# Tuning a helical minibinder against a Vibrio serine acetyltransferase

The target is serine acetyltransferase from Vibrio parahaemolyticus, possibly just one domain of it. Enzymes of this family acetylate serine on the way to cysteine. The binding site lies toward the start of the chain, across two helices and the loops that follow them.

Target sequence: MDIQLLYWFRDHKFKRSTSFQQDKIFYKFNCDINRHTNIHHTVVFPHPVGIVIGSGVTVCENAIIHQNVTLGMKYNENKDFGVIIGAGTRICANSVIVGNVTIGKNCIIGANSIITKDVPDNTVVVGANKIIEKN

Starting binder, a three-helix design of 76 residues: SPREELEIDANLFLVMALLLIPPTMREIETEEDRAEFQKAADAVRNATPEQMEDNYMNMLETMDNILMAQEERAQQ

Structure prediction before any mutation:
Amino acid sequence: MDIQLLYWFRDHKFKRSTSFQQDKIFYKFNCDINRHTNIHHTVVFPHPVGIVIGSGVTVCENAIIHQNVTLGMKYNENKDFGVIIGAGTRICANSVIVGNVTIGKNCIIGANSIITKDVPDNTVVVGANKIIEKN
Amino acid sequence: SPREELEIDANLFLVMALLLIPPTMREIETEEDRAEFQKAADAVRNATPEQMEDNYMNMLETMDNILMAQEERAQQ
Repeated sequence: MDIQLLYWFRDHKFKRSTSFQQDKIFYKFNCDINRHTNIHHTVVFPHPVGIVIGSGVTVCENAIIHQNVTLGMKYNENKDFGVIIGAGTRICANSVIVGNVTIGKNCIIGANSIITKDVPDNTVVVGANKIIEKN
Repeated sequence: SPREELEIDANLFLVMALLLIPPTMREIETEEDRAEFQKAADAVRNATPEQMEDNYMNMLETMDNILMAQEERAQQ
């Protein structure tokens, strides 16, 4: 991490304005995480870059959210809709989860997955390689 | 409501901390300093909405002090 970026955070004491807070996440972390989210304090972002989390999204305890993951809301600003990530679930890099979707507890969503439907507890979702021979 | 706005603001500070913690831990060179930073990070994770801004700023200062000392040692 660039130590100059860390000093920037110290020298520009964070203001309580919600638009300024949203701007800091976007411009300084290269993430777009809406202020109307519910992210449990045990959640881990191992590589905090390129993450998009839309309004109304809930991420439960001990979940792990990798880089370039999108957790979106398919609909407008209605807070009654949104993605729910169950406890202990890992969302691997580049995955896109959109719509009114619930991902269960202790799941693994494999890298580069596109999820638009609920996933039950204790489930592994993967994109499989498809090998086509060149003749 | 004022309570809802406080909680929303605290959520943003928490998110900023959650984004900073893993890359900061990777930069810290000694176990003693990692333990010191972890303590400050835990204070943010466990903060009430009322405590969140102060605990976040303390975490940043702890991070600054550790990383500045490391940089100074590397230049000797």

All the structures and binding effects here are computed, not measured. Each variant is built on the best design so far, called the template, and compared with it.

## Contacts along the three helices

The first change is V15T, in binder helix 1, where the valine rests against the target's I25 and I33. Introducing it is predicted to improve binding, and it enters the template. The threonine keeps I33 but leaves I25, while the binder's L12, F13 and M16 find the target's Q22, T18 and Q21, respectively. Threonine is shaped like valine but more polar, so the gain may come from a subtle reseating of the helix.

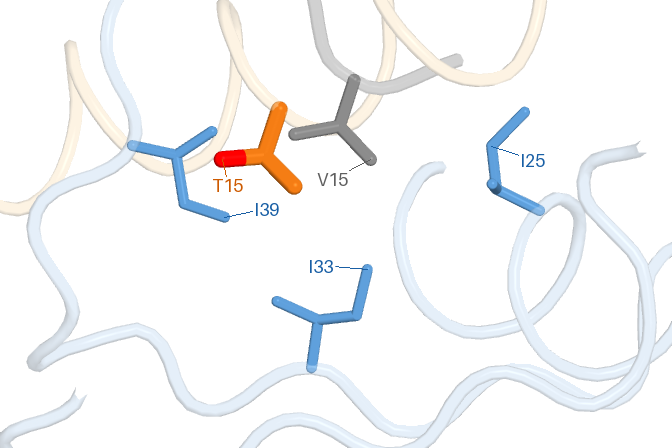
V15T with target residues I25, I33 and I39; in the close-ups, the old side chain is gray, the new one orange and the target blue. Only one of the repeated predictions is pictured each time, with dashes for its possible hydrogen bonds; some don't hold up in repeat predictions, and the text doesn't count them.

M57S replaces a helix 3 methionine that lies against the target's R16 and Q21. This variant probably binds worse, according to the model. Serine makes no lasting contact, the binder moves, and its D9 loses a salt bridge to the target's R35. Methionine's long, flexible chain seems to span a gap that serine cannot.

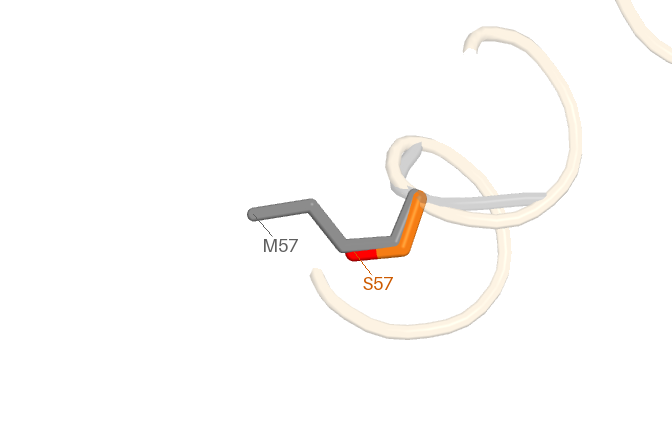
M57S, with the template overlaid on the variant's pose and no target residue near enough to draw.

R45Q alters a helix 2 arginine that only grazes the target's H41. Predicted affinity decreases. Glutamine forms hydrogen bonds with H41, but the binder shifts, and its I8, D9 and F13 lose their holds on the target's H36, R35 and T18. The local gain apparently fails to pay for the losses along helix 1.

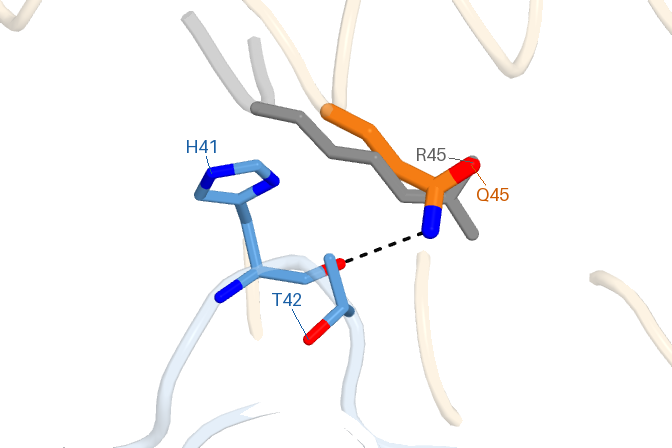
R45Q beside target residues H41 and T42.

F13S removes a helix 1 ring that sits on the target's T18. From what the model says, this likely diminishes binding. Serine has no stable partner, the binder resettles, and its M16 and M57 both leave the target's Q21. The ring's bulk may brace the neighboring contacts.

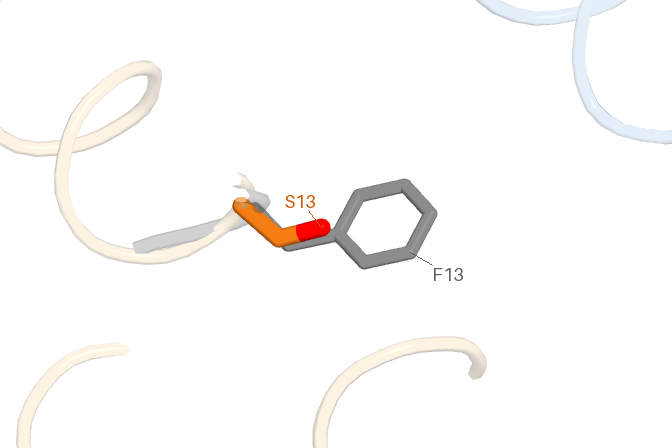
F13S, with the template overlaid on the variant's pose and no target residue within drawing range.

M63V changes a helix 3 methionine touching the target's F9. The modelled association is disfavored relative to the template. Valine still reaches F9, joined by the binder's L60, but the binder's D54 and M57 lose the target's R16 and Q21. A short, branched side chain suits a helix less well and may disturb how this one lies.

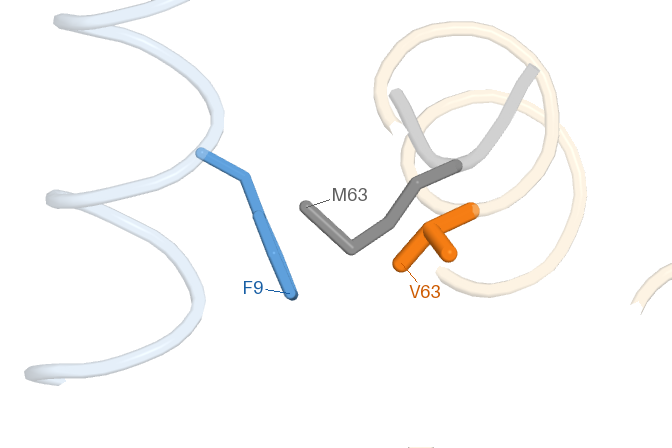
M63V next to the target's F9.

## Helix 1 and its partners

N11Q lengthens a binder asparagine that hydrogen-bonds to the backbone of the target's R35 and T37. The change is predicted to be beneficial and joins V15T in the template. Glutamine lies along T37 and bonds to the backbone of the target's I39 instead. Its extra methylene plausibly brings the amide to a better-placed partner while adding some packing.

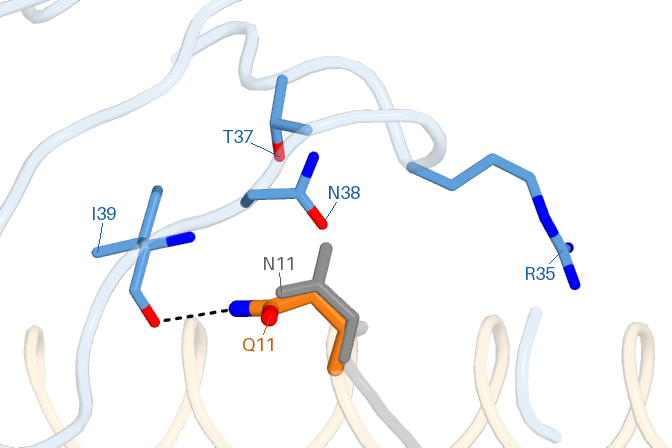
N11Q with target residues R35, T37, N38 and I39.

L20M swaps a binder leucine nestled against the target's I25 and F29. In the model, this impairs binding. Methionine keeps only F29, and as the binder moves, its L12 and L19 come off the target's F26. Both side chains are hydrophobic, so leucine's branched shape is probably what suits this patch.

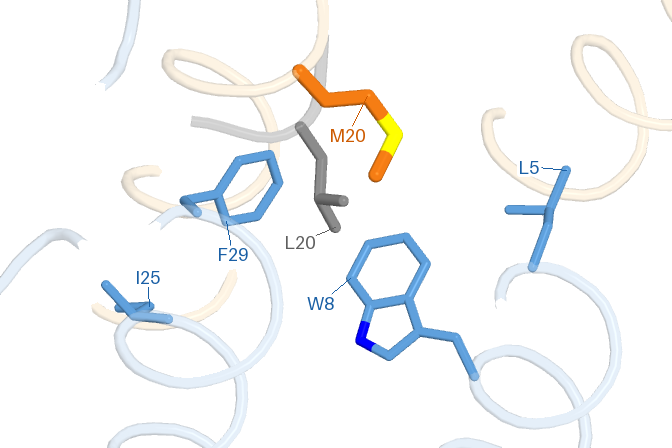
L20M with target residues L5, W8, I25 and F29.

## Charged residues and hydrophobic contacts

D54R reverses the charge of a helix 3 aspartate that forms a salt bridge with the target's R16. The variant is expected to bind far worse. The model cannot place it reliably, so there are no new contacts to read, but setting one arginine against another likely turns attraction into repulsion.

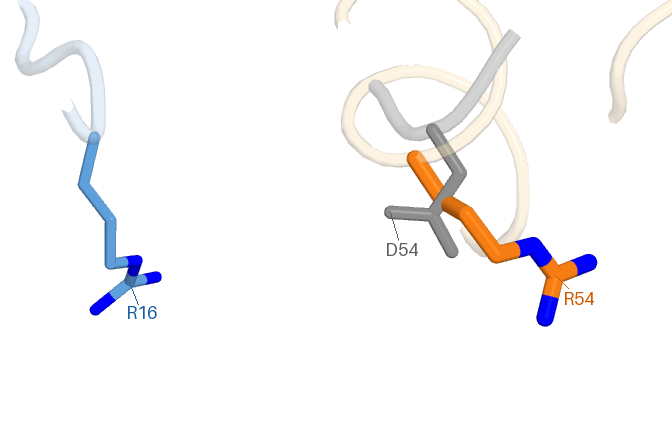
D54R beside the target's R16.

L20R and L60F come together. The binder's L20 contacts the target's I25 and F29, while its L60 just brushes the target's Q21. Predicted affinity drops sharply, and no dependable binding arrangement emerges. A charge on that hydrophobic patch is a reasonable suspect, but neither change is tested alone.

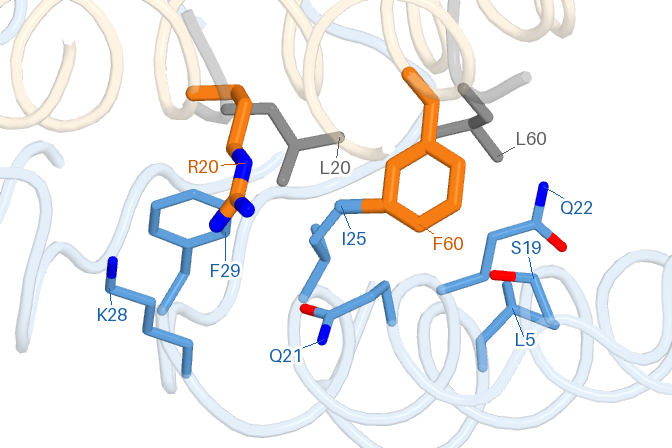
L20R and L60F with target residues L5, S19, Q21, Q22, I25, K28 and F29.

R45N revisits the helix 2 arginine, which in the current template leans on the target's H41. The model suggests much weaker binding and finds no convincing fit. Glutamine and asparagine are both shorter and neutral, so arginine's reach or charge may matter, though its modest contact does not explain a loss this large.

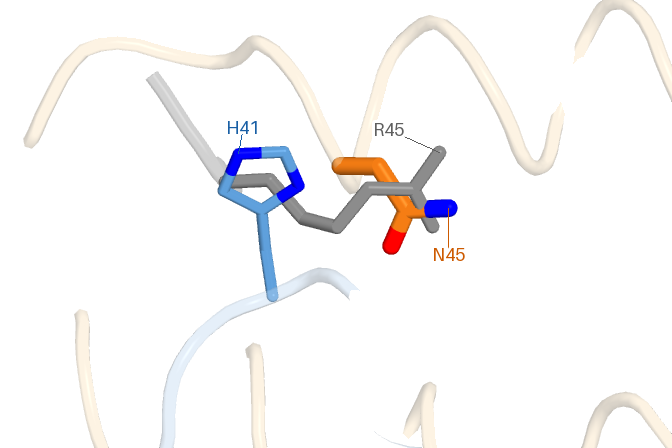
R45N next to the target's H41.

D9W replaces the helix 1 aspartate that is salt-bridged to the target's R35. The computed association is strongly disfavored, with the binder's position left uncertain. Tryptophan cannot supply the negative charge, and its large ring may also crowd the interface.

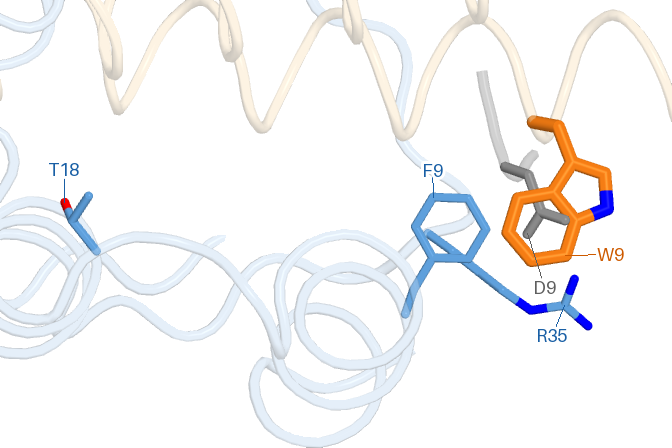
D9W with target residues F9, T18 and R35.

The next variant combines I8A and E53K. The binder's I8 touches the target's R35 and H36, and its E53 lies against the target's R16 in a salt bridge. The pair is predicted to benefit binding, and both changes enter the template.

Alanine keeps only the R35 contact. Lysine runs alongside R16 and hydrogen-bonds to its backbone, despite the like charges. Elsewhere, the binder's Q11 gains packing with the target's I39, and its R45 bonds to the backbone of the target's H41. These gains may outweigh the lost salt bridge, but neither change can be credited separately.

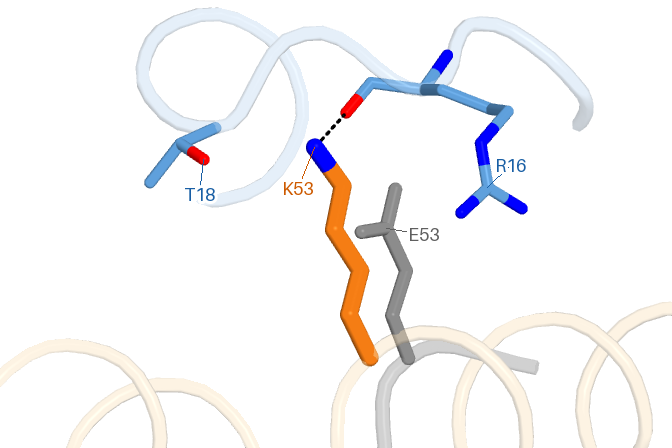
E53K with target residues R16 and T18.

## Helix 3 and the target's K13 to R16 loop

F13L and D64Y are made together. The binder's F13 rests on the target's T18 and Q21, and its D64, in helix 3, sits against the target's K13 in a salt bridge. The pair is predicted to impair binding severely, leaving no trustworthy model of the complex. This variant alone cannot separate the loss of the ring from the loss of the charge.

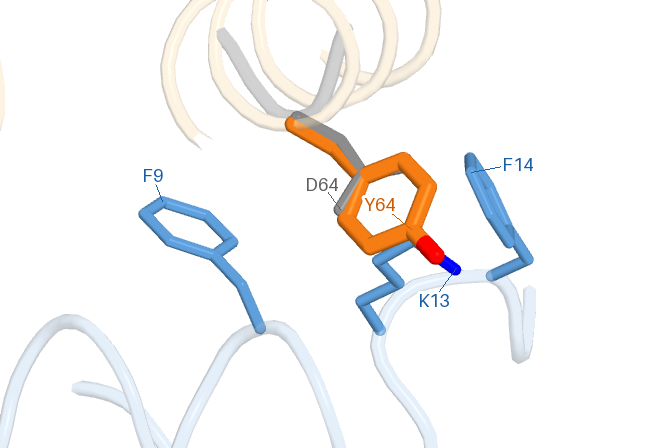
D64Y with target residues F9, K13 and F14, the variant overlaid on the template's pose.

D64Y is then made by itself, replacing the same partner of the target's K13. It probably binds far worse, and again the model cannot settle on a placement. A bulky, neutral tyrosine seems a poor substitute for an acid facing lysine. This change could account for the previous result, so the effect of F13L remains unknown.

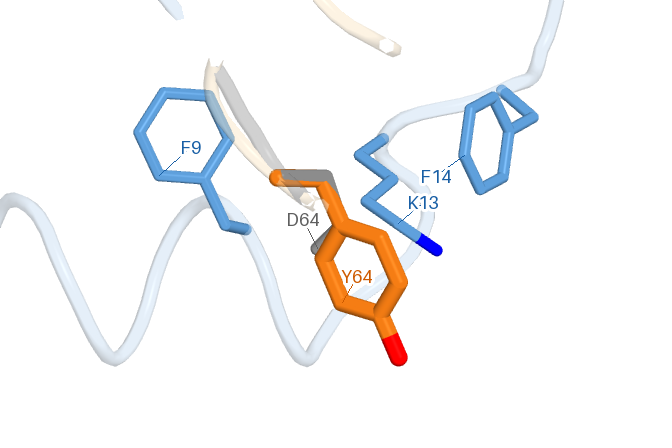
D64Y alone, overlaid on the template's pose, with target residues F9, K13 and F14.

M57F is next paired with D64Y, replacing the binder's contacts with the target's R16 and Q21 as well as K13. Predicted affinity falls steeply. The binder lands somewhere else, with F57 on the target's V52 and M73, and Y64 on its M73, V98, G99 and T116. These new contacts likely reflect a binder displaced from its original site, and D64Y already does comparable harm alone.

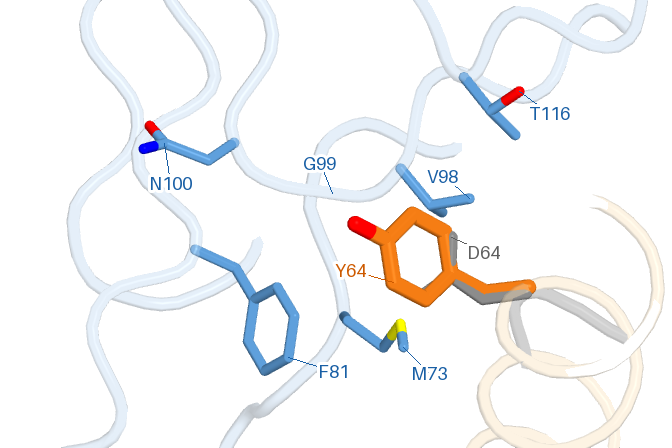
D64Y with target residues M73, F81, V98, G99, N100 and T116, the template overlaid on the variant's pose.

E27Q also comes with M57F. The binder's E27 sits against the target's like-charged D2, while its M57 touches the target's R16 and Q21. The model indicates greatly diminished binding and offers no reliable arrangement. Neutralizing E27 should ease a repulsion, which casts suspicion on the rigid ring at position 57, but neither change is isolated.

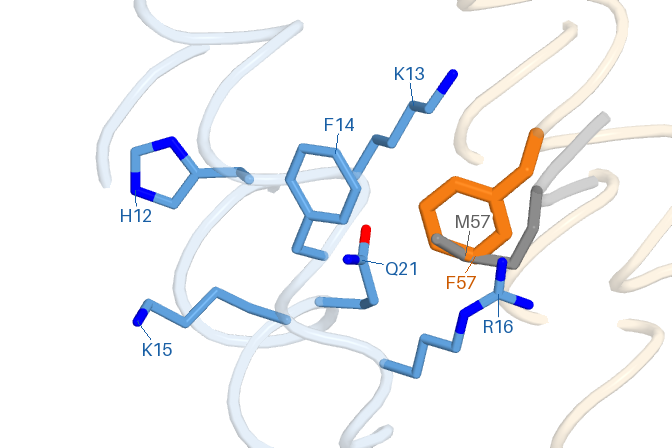
M57F with target residues H12, K13, F14, K15, R16 and Q21.

## What this target wants

The best design carries I8A, N11Q, V15T and E53K. It is predicted to bind far better than the starting binder, with a confidently modelled interface.

Final sequence: SPREELEADAQLFLTMALLLIPPTMREIETEEDRAEFQKAADAVRNATPEQMKDNYMNMLETMDNILMAQEERAQQ

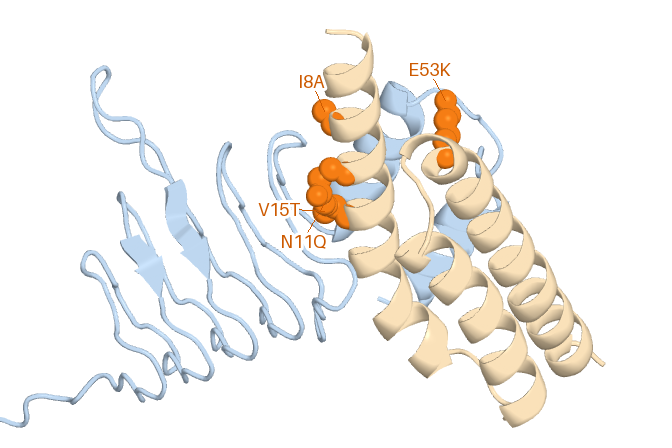
The final complex, with the target pale blue, the binder pale orange and side chains that differ from the start as orange spheres.

The predictions favor a hydrophobic face on binder helix 1. Its L12, M16, L18 and L19, none of them varied here, cover a surface that includes the target's I25, F26, I33 and F45. Alongside them, the binder does better with phenylalanine than serine at 13, and with branched leucine than methionine at 20. Two polar residues also suit this helix: threonine at 15, against the target's I33, and glutamine at 11, long enough to reach the backbone of the target's I39.

Around that core, the predictions favor aspartates at binder positions 9, 54 and 64, facing the target's R35, R16 and K13. They also favor keeping arginine at 45, by the target's H41, and flexible methionines at 57 and 63, against its R16, Q21 and F9. Alanine at 8 and lysine at 53 are supported only as a pair, but they show that not every salt bridge is needed.

The changes to avoid, by these predictions, are putting aromatic or positive side chains in place of those three aspartates, and shortening the long side chains at binder positions 45, 57 and 63.